Mutating a nanobody against a bacterial ABM domain

This site on a bacterial ABM domain-containing protein poses a problem of mixed chemistry. Helices and a neighboring strand present nonpolar side chains among glutamates, lysines and backbone polar groups. A binder has to cover the greasy surface without cutting the polar groups off from water and leaving them unpaired.

Target sequence: MLVVLATITAQPDHAHAVRDVLSALAKTSRQDDGCEGYTLTQSADDPAVFVTVERWRDAAALEAHMNTPHIAKAFERAGGMLAAKPEIKQYTPVG

Starting nanobody (VHH) sequence: EVQLVESGGGLVQPGGSLRLSCAASGFEAKDYNIHWVRQAPGKGLEWIGRIDQEGSPRYAPSLKSLVTISRDNSKNTLYLQMNSLRAEDTATYYCVRMGFEEGGVNLFHWGQGTTVTVSS

The predicted pose of the binder on its target:
Amino acid sequence: MLVVLATITAQPDHAHAVRDVLSALAKTSRQDDGCEGYTLTQSADDPAVFVTVERWRDAAALEAHMNTPHIAKAFERAGGMLAAKPEIKQYTPVG
Amino acid sequence: EVQLVESGGGLVQPGGSLRLSCAASGFEAKDYNIHWVRQAPGKGLEWIGRIDQEGSPRYAPSLKSLVTISRDNSKNTLYLQMNSLRAEDTATYYCVRMGFEEGGVNLFHWGQGTTVTVSS
Repeated sequence: MLVVLATITAQPDHAHAVRDVLSALAKTSRQDDGCEGYTLTQSADDPAVFVTVERWRDAAALEAHMNTPHIAKAFERAGGMLAAKPEIKQYTPVG
Repeated sequence: EVQLVESGGGLVQPGGSLRLSCAASGFEAKDYNIHWVRQAPGKGLEWIGRIDQEGSPRYAPSLKSLVTISRDNSKNTLYLQMNSLRAEDTATYYCVRMGFEEGGVNLFHWGQGTTVTVSS
């Protein structure tokens, strides 16, 4: 099992549009083989900051997901509305 | 170790052309979606385009007539050709690979960037 945390920071005037892109991505991504959970969260302090909390069966499932057309399309749609480079990191559960 | 190194930036005159390179190492570029993104001073990110595993490019609609993305598999290198450059194209340009690498932590691999300045 792998956990992914992705931090996405929208430009303030694009927060709603980025939220829509990320919501659509989450819905599609939950159907990807090996996806065991995919939750989109929004910062309580800053409405432009989003974090996805993702669970993947194994490294092969995560690699396949990252190479899907819907990931590439989400970056295409949202990439011009971001304030900072997305930070997407994997973790191994320890408890 | 996955690395992406952009090069070819510099000072160009308005109306000029420039080809940027993205040298990939630690992976085969043909196996991944690779994106080009830029950031003008004091501005947010702007998506330029991407090339997929089949070699099919896509571009931001506003840039489609001005840019071309290509890949040379024998050199493991991607290119961004830019034509009819304008002052608004002044930015730092990055290539970006998405995807997991066994033993790696990051799923979003960025180059260091190469700076293009369009000025008369």

All structures here are computed, and every statement about binding is a prediction drawn from a modeled interface, not a measurement. Numbering runs sequentially along each chain and follows no antibody scheme.

In the starting model, binder residues H35, V37, W47, M98, F108 and W110 surround target F75. The binder's CDR3 loop lies along the target strand, with its backbone hydrogen-bonded to target I88 and Q90. Each variant is made from the best design so far, called the current lead, and is compared with it.

1. R58N/E101M/L107F. In CDR2, binder R58 forms a salt bridge with target E76. In CDR3, E101 grazes target Q90, while L107 contacts target V4, L62 and I88 and pairs with the I88 backbone. Carrying these mutations, the binder forms a predicted interaction far weaker than that of the starting design. N58 keeps a hydrogen bond to E76, M101 has no lasting contact, and F107 rests on target M66 and I88 without the backbone pairing. Losing the charge pair or the strand pairing could each contribute.

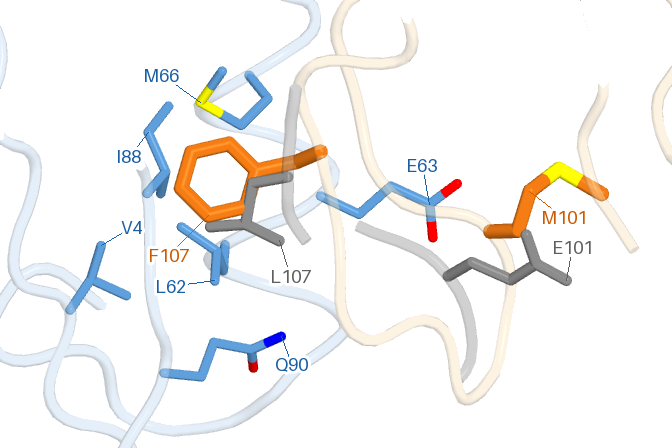
L107F and E101M near target V4, L62, M66, I88 and Q90, with old side chains in gray, new ones in orange and target residues in blue. Here and below, any dashes link polar atoms that lie close in one sampled model; the description keeps to bonds found in a majority of the models.

2. G99R. Binder G99, in CDR3, only brushes target E63 and M66. According to the prediction, G99R makes the binder much worse at holding the target. The model gives no reliable placement, so new contacts cannot be read. The loop may need glycine's small size or backbone freedom here.

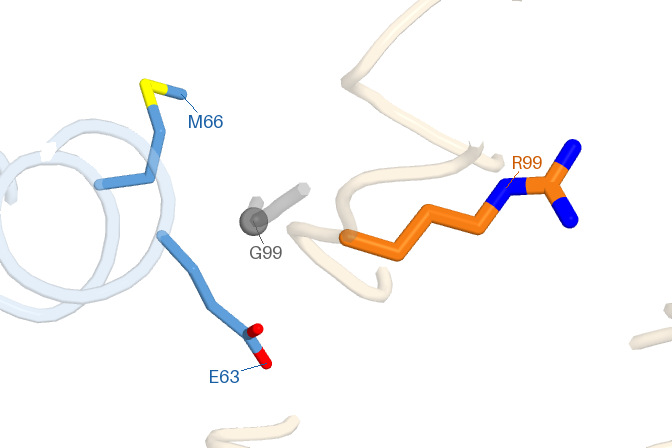
G99R beside target E63 and M66.

3. V105I/L107V/F108W. In CDR3, V105 pairs with the backbone of target Q90, L107 lies against target V4, L62 and I88, and F108 covers target F75, P86 and I88. Judging by the model, this set probably leaves the binder binding less tightly. The strand pairing survives, but V107 trades V4 and L62 for target M66 and K89. W108 adds M66, and binder H35 leaves target A72 and F75. Valine may be too short, or tryptophan may displace its neighbors.

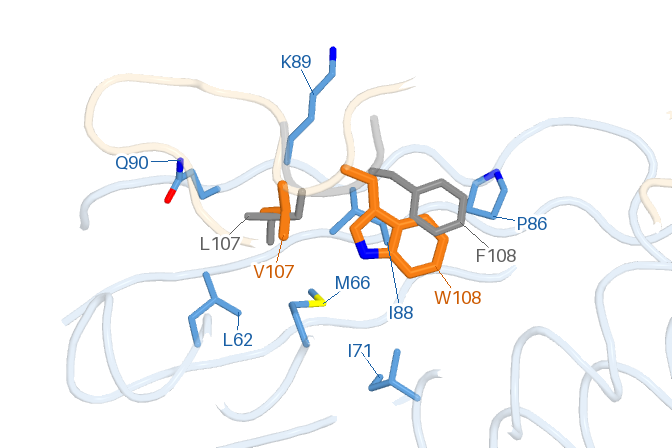
L107V and F108W among target L62, M66, P86, I88 and K89.

4. R58F/G99Q/V105A. Binder R58 pairs with target E76, G99 sits near target E63 and M66, and V105 bonds to the backbone of target Q90. Bearing these substitutions, the binder is predicted to bind far less strongly. Neither F58 nor Q99 holds a contact, and binder positions 104 and 105 lose their hydrogen bonds to Q90. This suggests a loop pulled off the strand on top of a lost salt bridge, though no single mutation can be blamed.

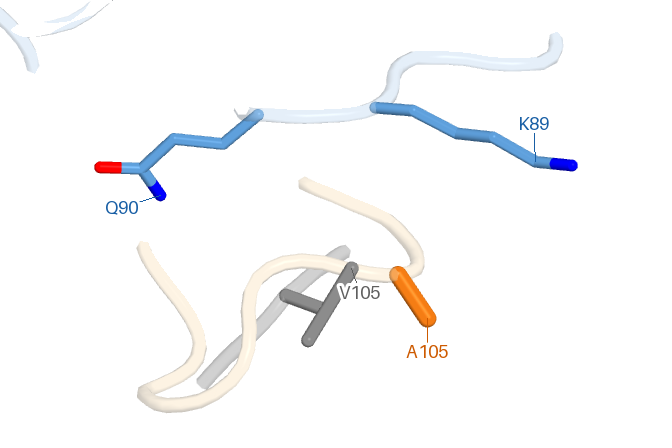
V105A next to target K89 and Q90.

5. Y32S. Binder Y32, in CDR1, hydrogen-bonds to target E63. With Y32S, the computed interaction roughly matches that of the current lead, and the mutation is not kept. Serine only skims target N67, while binder L45 moves its backbone bond from target L82 to G80. The bond to E63 appears dispensable, perhaps because water serves the carboxylate equally well.

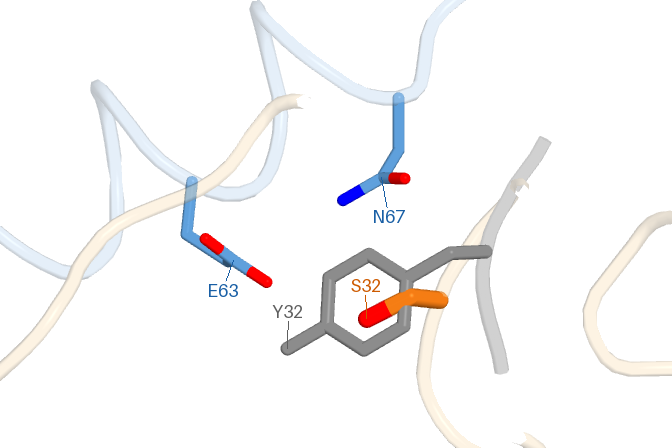
Y32S with target E63 and N67.

6. G99E. The binder's G99 lies just within reach of target E63 and M66. The prediction is that G99E makes the binder much worse at holding the target. As with arginine, no dependable complex emerges. Since opposite charges fare alike, and neutral glutamine belongs to another large loss, crowding or loop geometry is a likelier cause than charge.

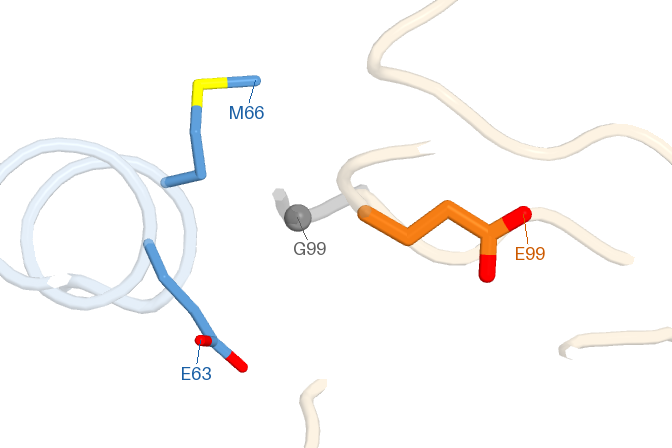
G99E beside target E63 and M66.

7. L107F. Binder L107 nestles against target V4, L62 and I88 and shares a backbone hydrogen bond with I88. L107F alone probably leaves the modeled binder binding less tightly. The ring keeps these neighbors and adds target M66 and Q90, but the backbone bond disappears, as in variant 1. The larger side chain seems to lever the loop away from the strand, at a cost that extra packing does not repay.

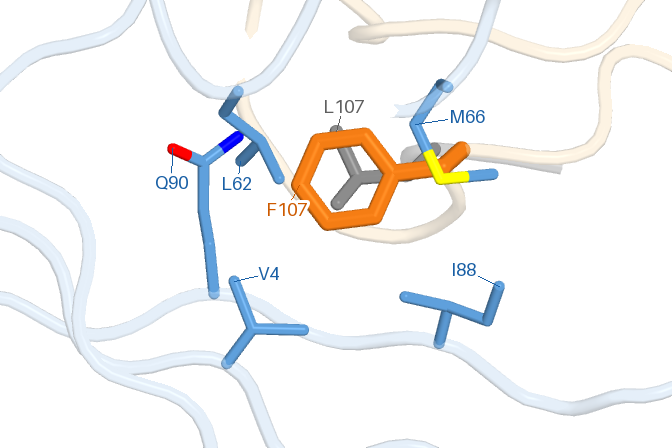
L107F among target V4, L62, M66, I88 and Q90.

8. D31Y. Binder D31, in CDR1, makes glancing contact with target N67. Bearing the D31Y substitution, the binder is expected to bind less strongly. Tyrosine engages N67 no better, and binder F108 picks up target M66. These contacts do not explain the loss.

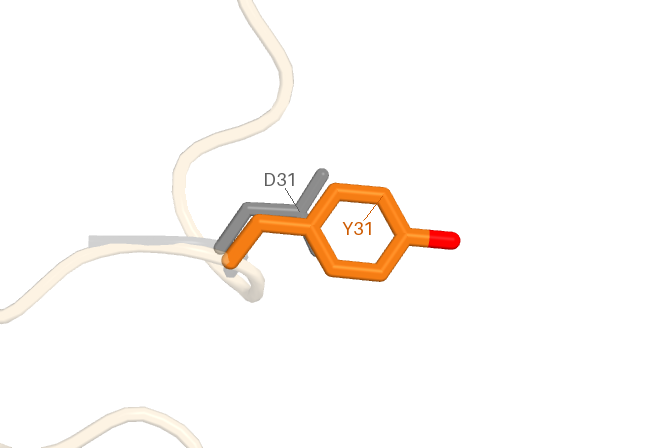
D31Y, with no target residue near enough to draw.

9. F100Y. Binder F100, in CDR3, lies against target A59, L62, E63 and Q90, with a backbone hydrogen bond to E63. Carrying F100Y, the binder forms a stronger predicted interaction, and this variant becomes the current lead. Y100 still contacts A59, E63 and Q90 but gives up L62 and the hydrogen bond. A hydroxyl may suit these partly polar surroundings, although no new contact accounts for the gain.

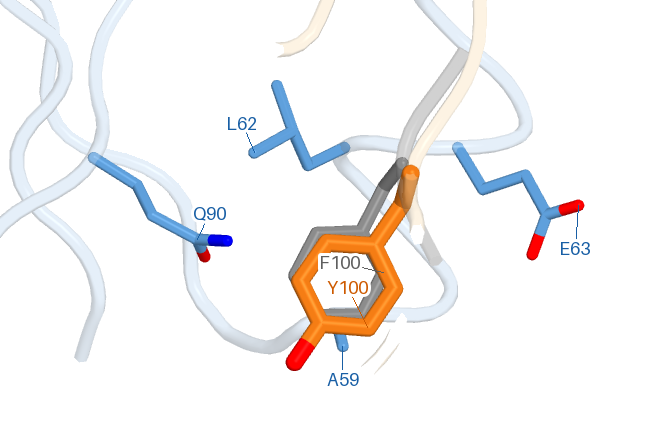
F100Y against target A59, L62, E63 and Q90.

10. A29F. Binder A29, in CDR1, has no persistent contact with the target. According to the prediction, A29F makes the binder worse at holding on. F29 finds no partner either, yet binder H35 loses target F75, and binder L45 slides from target L82 and A84 to G79. The effect looks indirect, possibly a change in CDR1 shape that tilts the whole binder.

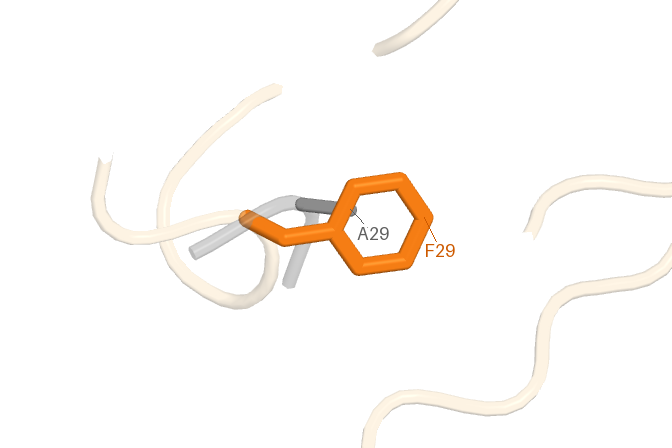
A29F, with the old binder laid onto the new pose and no target residue close enough to draw.

11. R58A/M98F/V105H. Binder R58 bridges to target E76, M98 in CDR3 touches target M66, I71 and F75, and V105 pairs with target Q90. In the model, these mutations probably leave the binder binding less tightly. A58 loses the salt bridge, F98 adds target I88, and H105 keeps the backbone pairing. The missing charge pair is a plausible cause, but it is not isolated from the other changes.

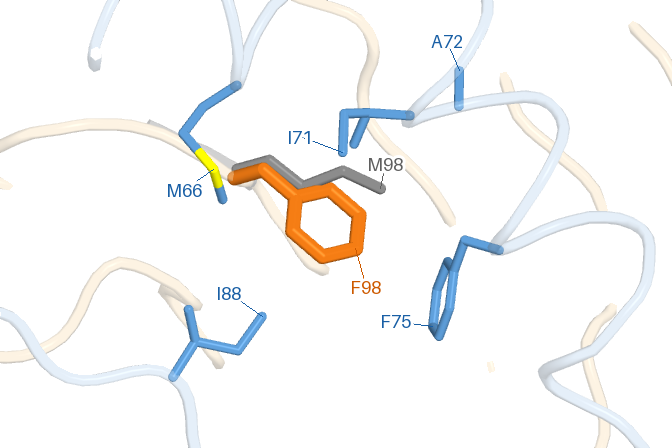
M98F among target M66, I71, A72, F75 and I88.

12. F108L. In the current lead, binder F108 contacts target M66, F75, P86 and I88. Bearing F108L, the binder has about the same predicted binding strength, so the lead stands. Leucine reaches only P86 and I88, while binder L107 picks up M66. An aromatic ring seems unnecessary at this position.

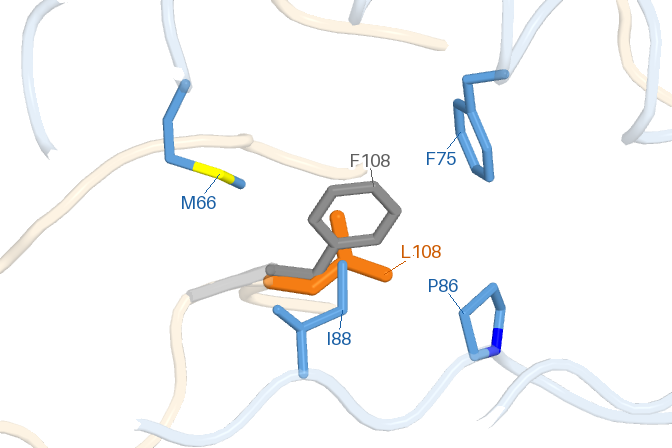
F108L with target M66, F75, P86 and I88.

13. N33Y/M98F/V105T. Binder N33, in CDR1, lightly touches target N67 and A72. M98 meets target M66, I71 and F75, and V105 pairs with target Q90. Carrying all three, the binder forms a computed interaction stronger than that of the current lead, which it replaces. Y33 spreads over target N67, P69 and A72, with a backbone hydrogen bond to N67. F98 adds target I88, and T105 preserves the pairing. Broader aromatic coverage may explain the gain, but the credit belongs to the set, since M98F also appears in the loss of variant 11.

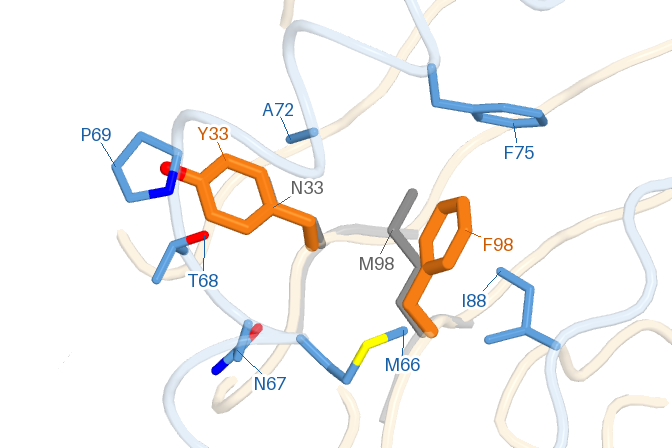
M98F and N33Y against target M66, N67, P69, A72, F75 and I88.

14. H35N/F98L/N106G. Binder H35, in CDR1, contacts target A72 and F75. In CDR3, F98 covers target M66, I71, F75 and I88, and N106 brushes target I88 and K89. According to the prediction, the combination makes the binder worse at holding the target. N35 loses A72, L98 loses M66 and I88, and binder T105 and L107 lose their strand pairing. The smaller side chains likely leave gaps, and glycine may slacken the paired segment.

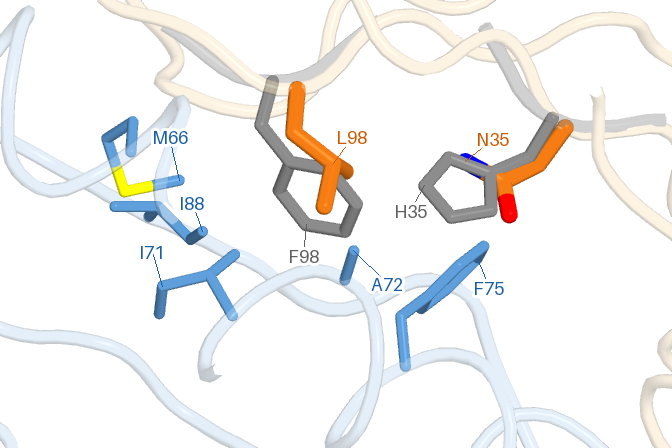
F98L and H35N near target M66, I71, A72, F75 and I88.

15. G104D. Binder G104, in CDR3, hydrogen-bonds through its backbone to target Q90. G104D probably leaves the modeled binder binding about as tightly, and it is not carried forward. The bond persists, as is reasonable for a main-chain contact, and the carboxylate finds no target partner, presumably staying in water.

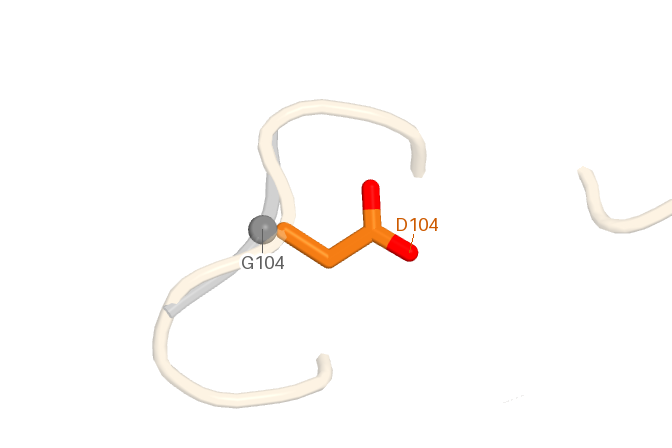
G104D, with no target residue close enough to be shown.

16. F108E. Binder F108 now rests on target F75, K85, P86 and I88. Bearing the F108E substitution, the binder is predicted to bind more strongly and becomes the current lead. E108 lies along target E87 and I88 and hydrogen-bonds to the I88 backbone, while binder T105 and N106 settle against target K89. Satisfying a backbone polar group appears to be worth more here than the ring's nonpolar contacts.

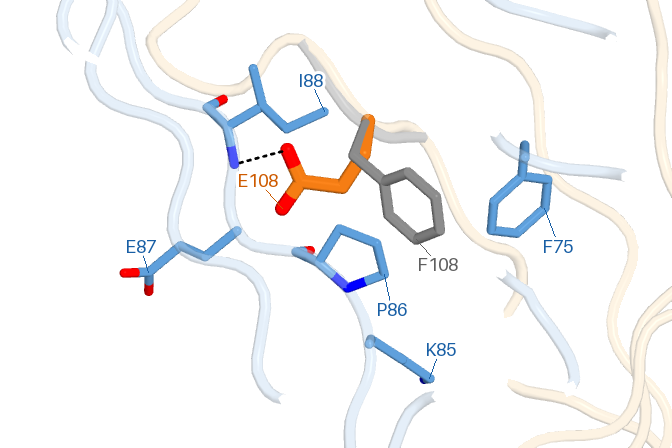
F108E with target F75, K85, P86, E87 and I88.

17. Y33L/H35W/G104E. Binder Y33 covers target P69 and A72, H35 meets target A72 and F75, and G104 bonds to target Q90. Carrying these mutations, the binder forms a far weaker predicted interaction than the current lead does. L33 touches only target N67, W35 contacts target I71 and F75, and E104 keeps the backbone bond. Binder D31 and Y32 lose their hydrogen bonds to target N67 and E63. Because an acid is tolerated at 104 in variant 15, the CDR1 mutations are the likelier cause.

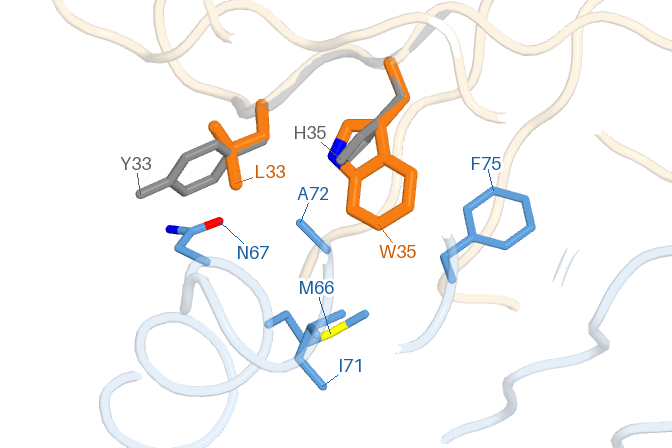
Y33L and H35W near target M66, N67, I71, A72 and F75, with the old binder laid onto the new pose.

18. D31K. In the current lead, the backbone of binder D31 hydrogen-bonds to target N67. According to the prediction, D31K makes the binder no better or worse at holding the target, and aspartate stays. K31 makes the same bond, which suggests that charge matters little here, although variant 8 shows that not every side chain is harmless.

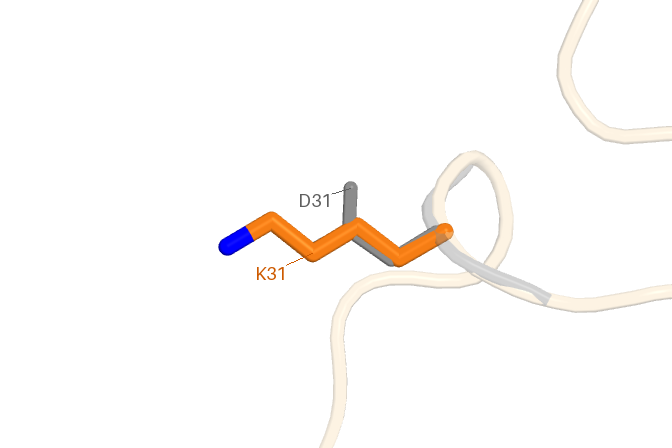
D31K, with no target residue within drawing distance.

19. E108K. Binder E108 contacts target E87 and I88 and hydrogen-bonds to the I88 backbone. E108K probably leaves the modeled binder binding less tightly. Lysine touches target P86 and I88 without that bond, and a new salt bridge between binder R97 and target E63 does not make up the difference. Lysine cannot accept a hydrogen bond, which supports the idea that glutamate helps as an acceptor.

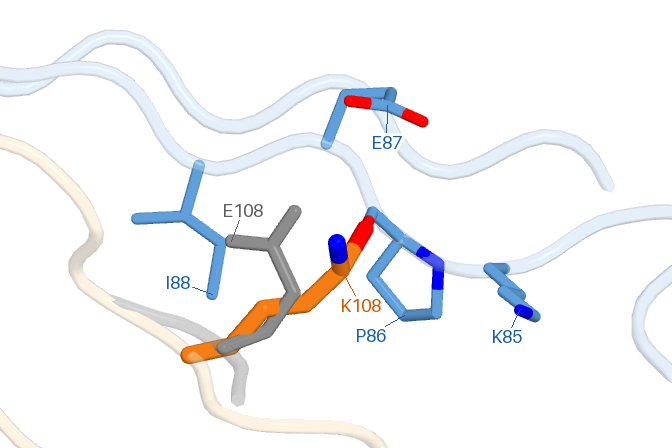
E108K beside target K85, P86, E87 and I88.

The best design overall is variant 16, which carries N33Y/M98F/F100Y/V105T/F108E and is predicted to bind far more strongly than the starting nanobody.

Final sequence: EVQLVESGGGLVQPGGSLRLSCAASGFEAKDYYIHWVRQAPGKGLEWIGRIDQEGSPRYAPSLKSLVTISRDNSKNTLYLQMNSLRAEDTATYYCVRFGYEEGGTNLEHWGQGTTVTVSS

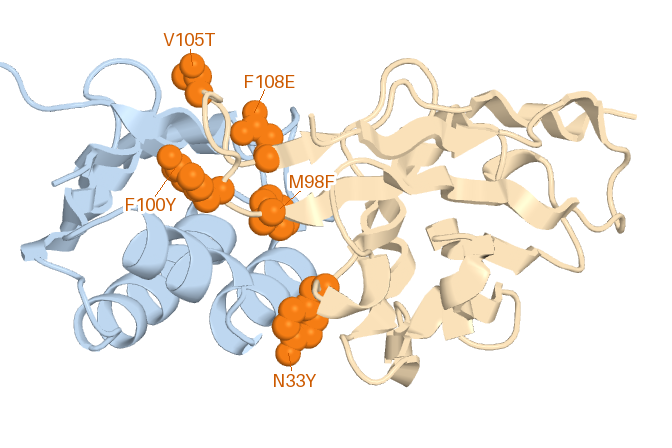
The whole final complex, with the target in pale blue, the binder in pale orange and the side chains that differ from the start as orange spheres.

The predictions favor a binder that covers the target's nonpolar helical surface while pairing with its strand. Binder H35, V37, W47, V96, F98 and W110 enclose target F75, and Y33 extends the cover to target P69 and A72. Aromatics at binder positions 33 and 98 are favored as a set with T105, and tyrosine is preferred to phenylalanine at 100. Along the strand, binder 104, 105 and 107 supply backbone hydrogen bonds to target Q90 and I88. Leucine suits 107, where it reaches target V4 and L62 and keeps the pairing. At 108, a glutamate that bonds to the target backbone does better than phenylalanine or lysine.

The models argue against replacing binder G99 and against the aromatics tried at 29, 31 and 107. They also favor keeping H35, N106 and the salt bridge from R58 to target E76, though these positions change only alongside others. Serine at 32, lysine at 31 and aspartate at 104 are tolerated but bring no predicted gain.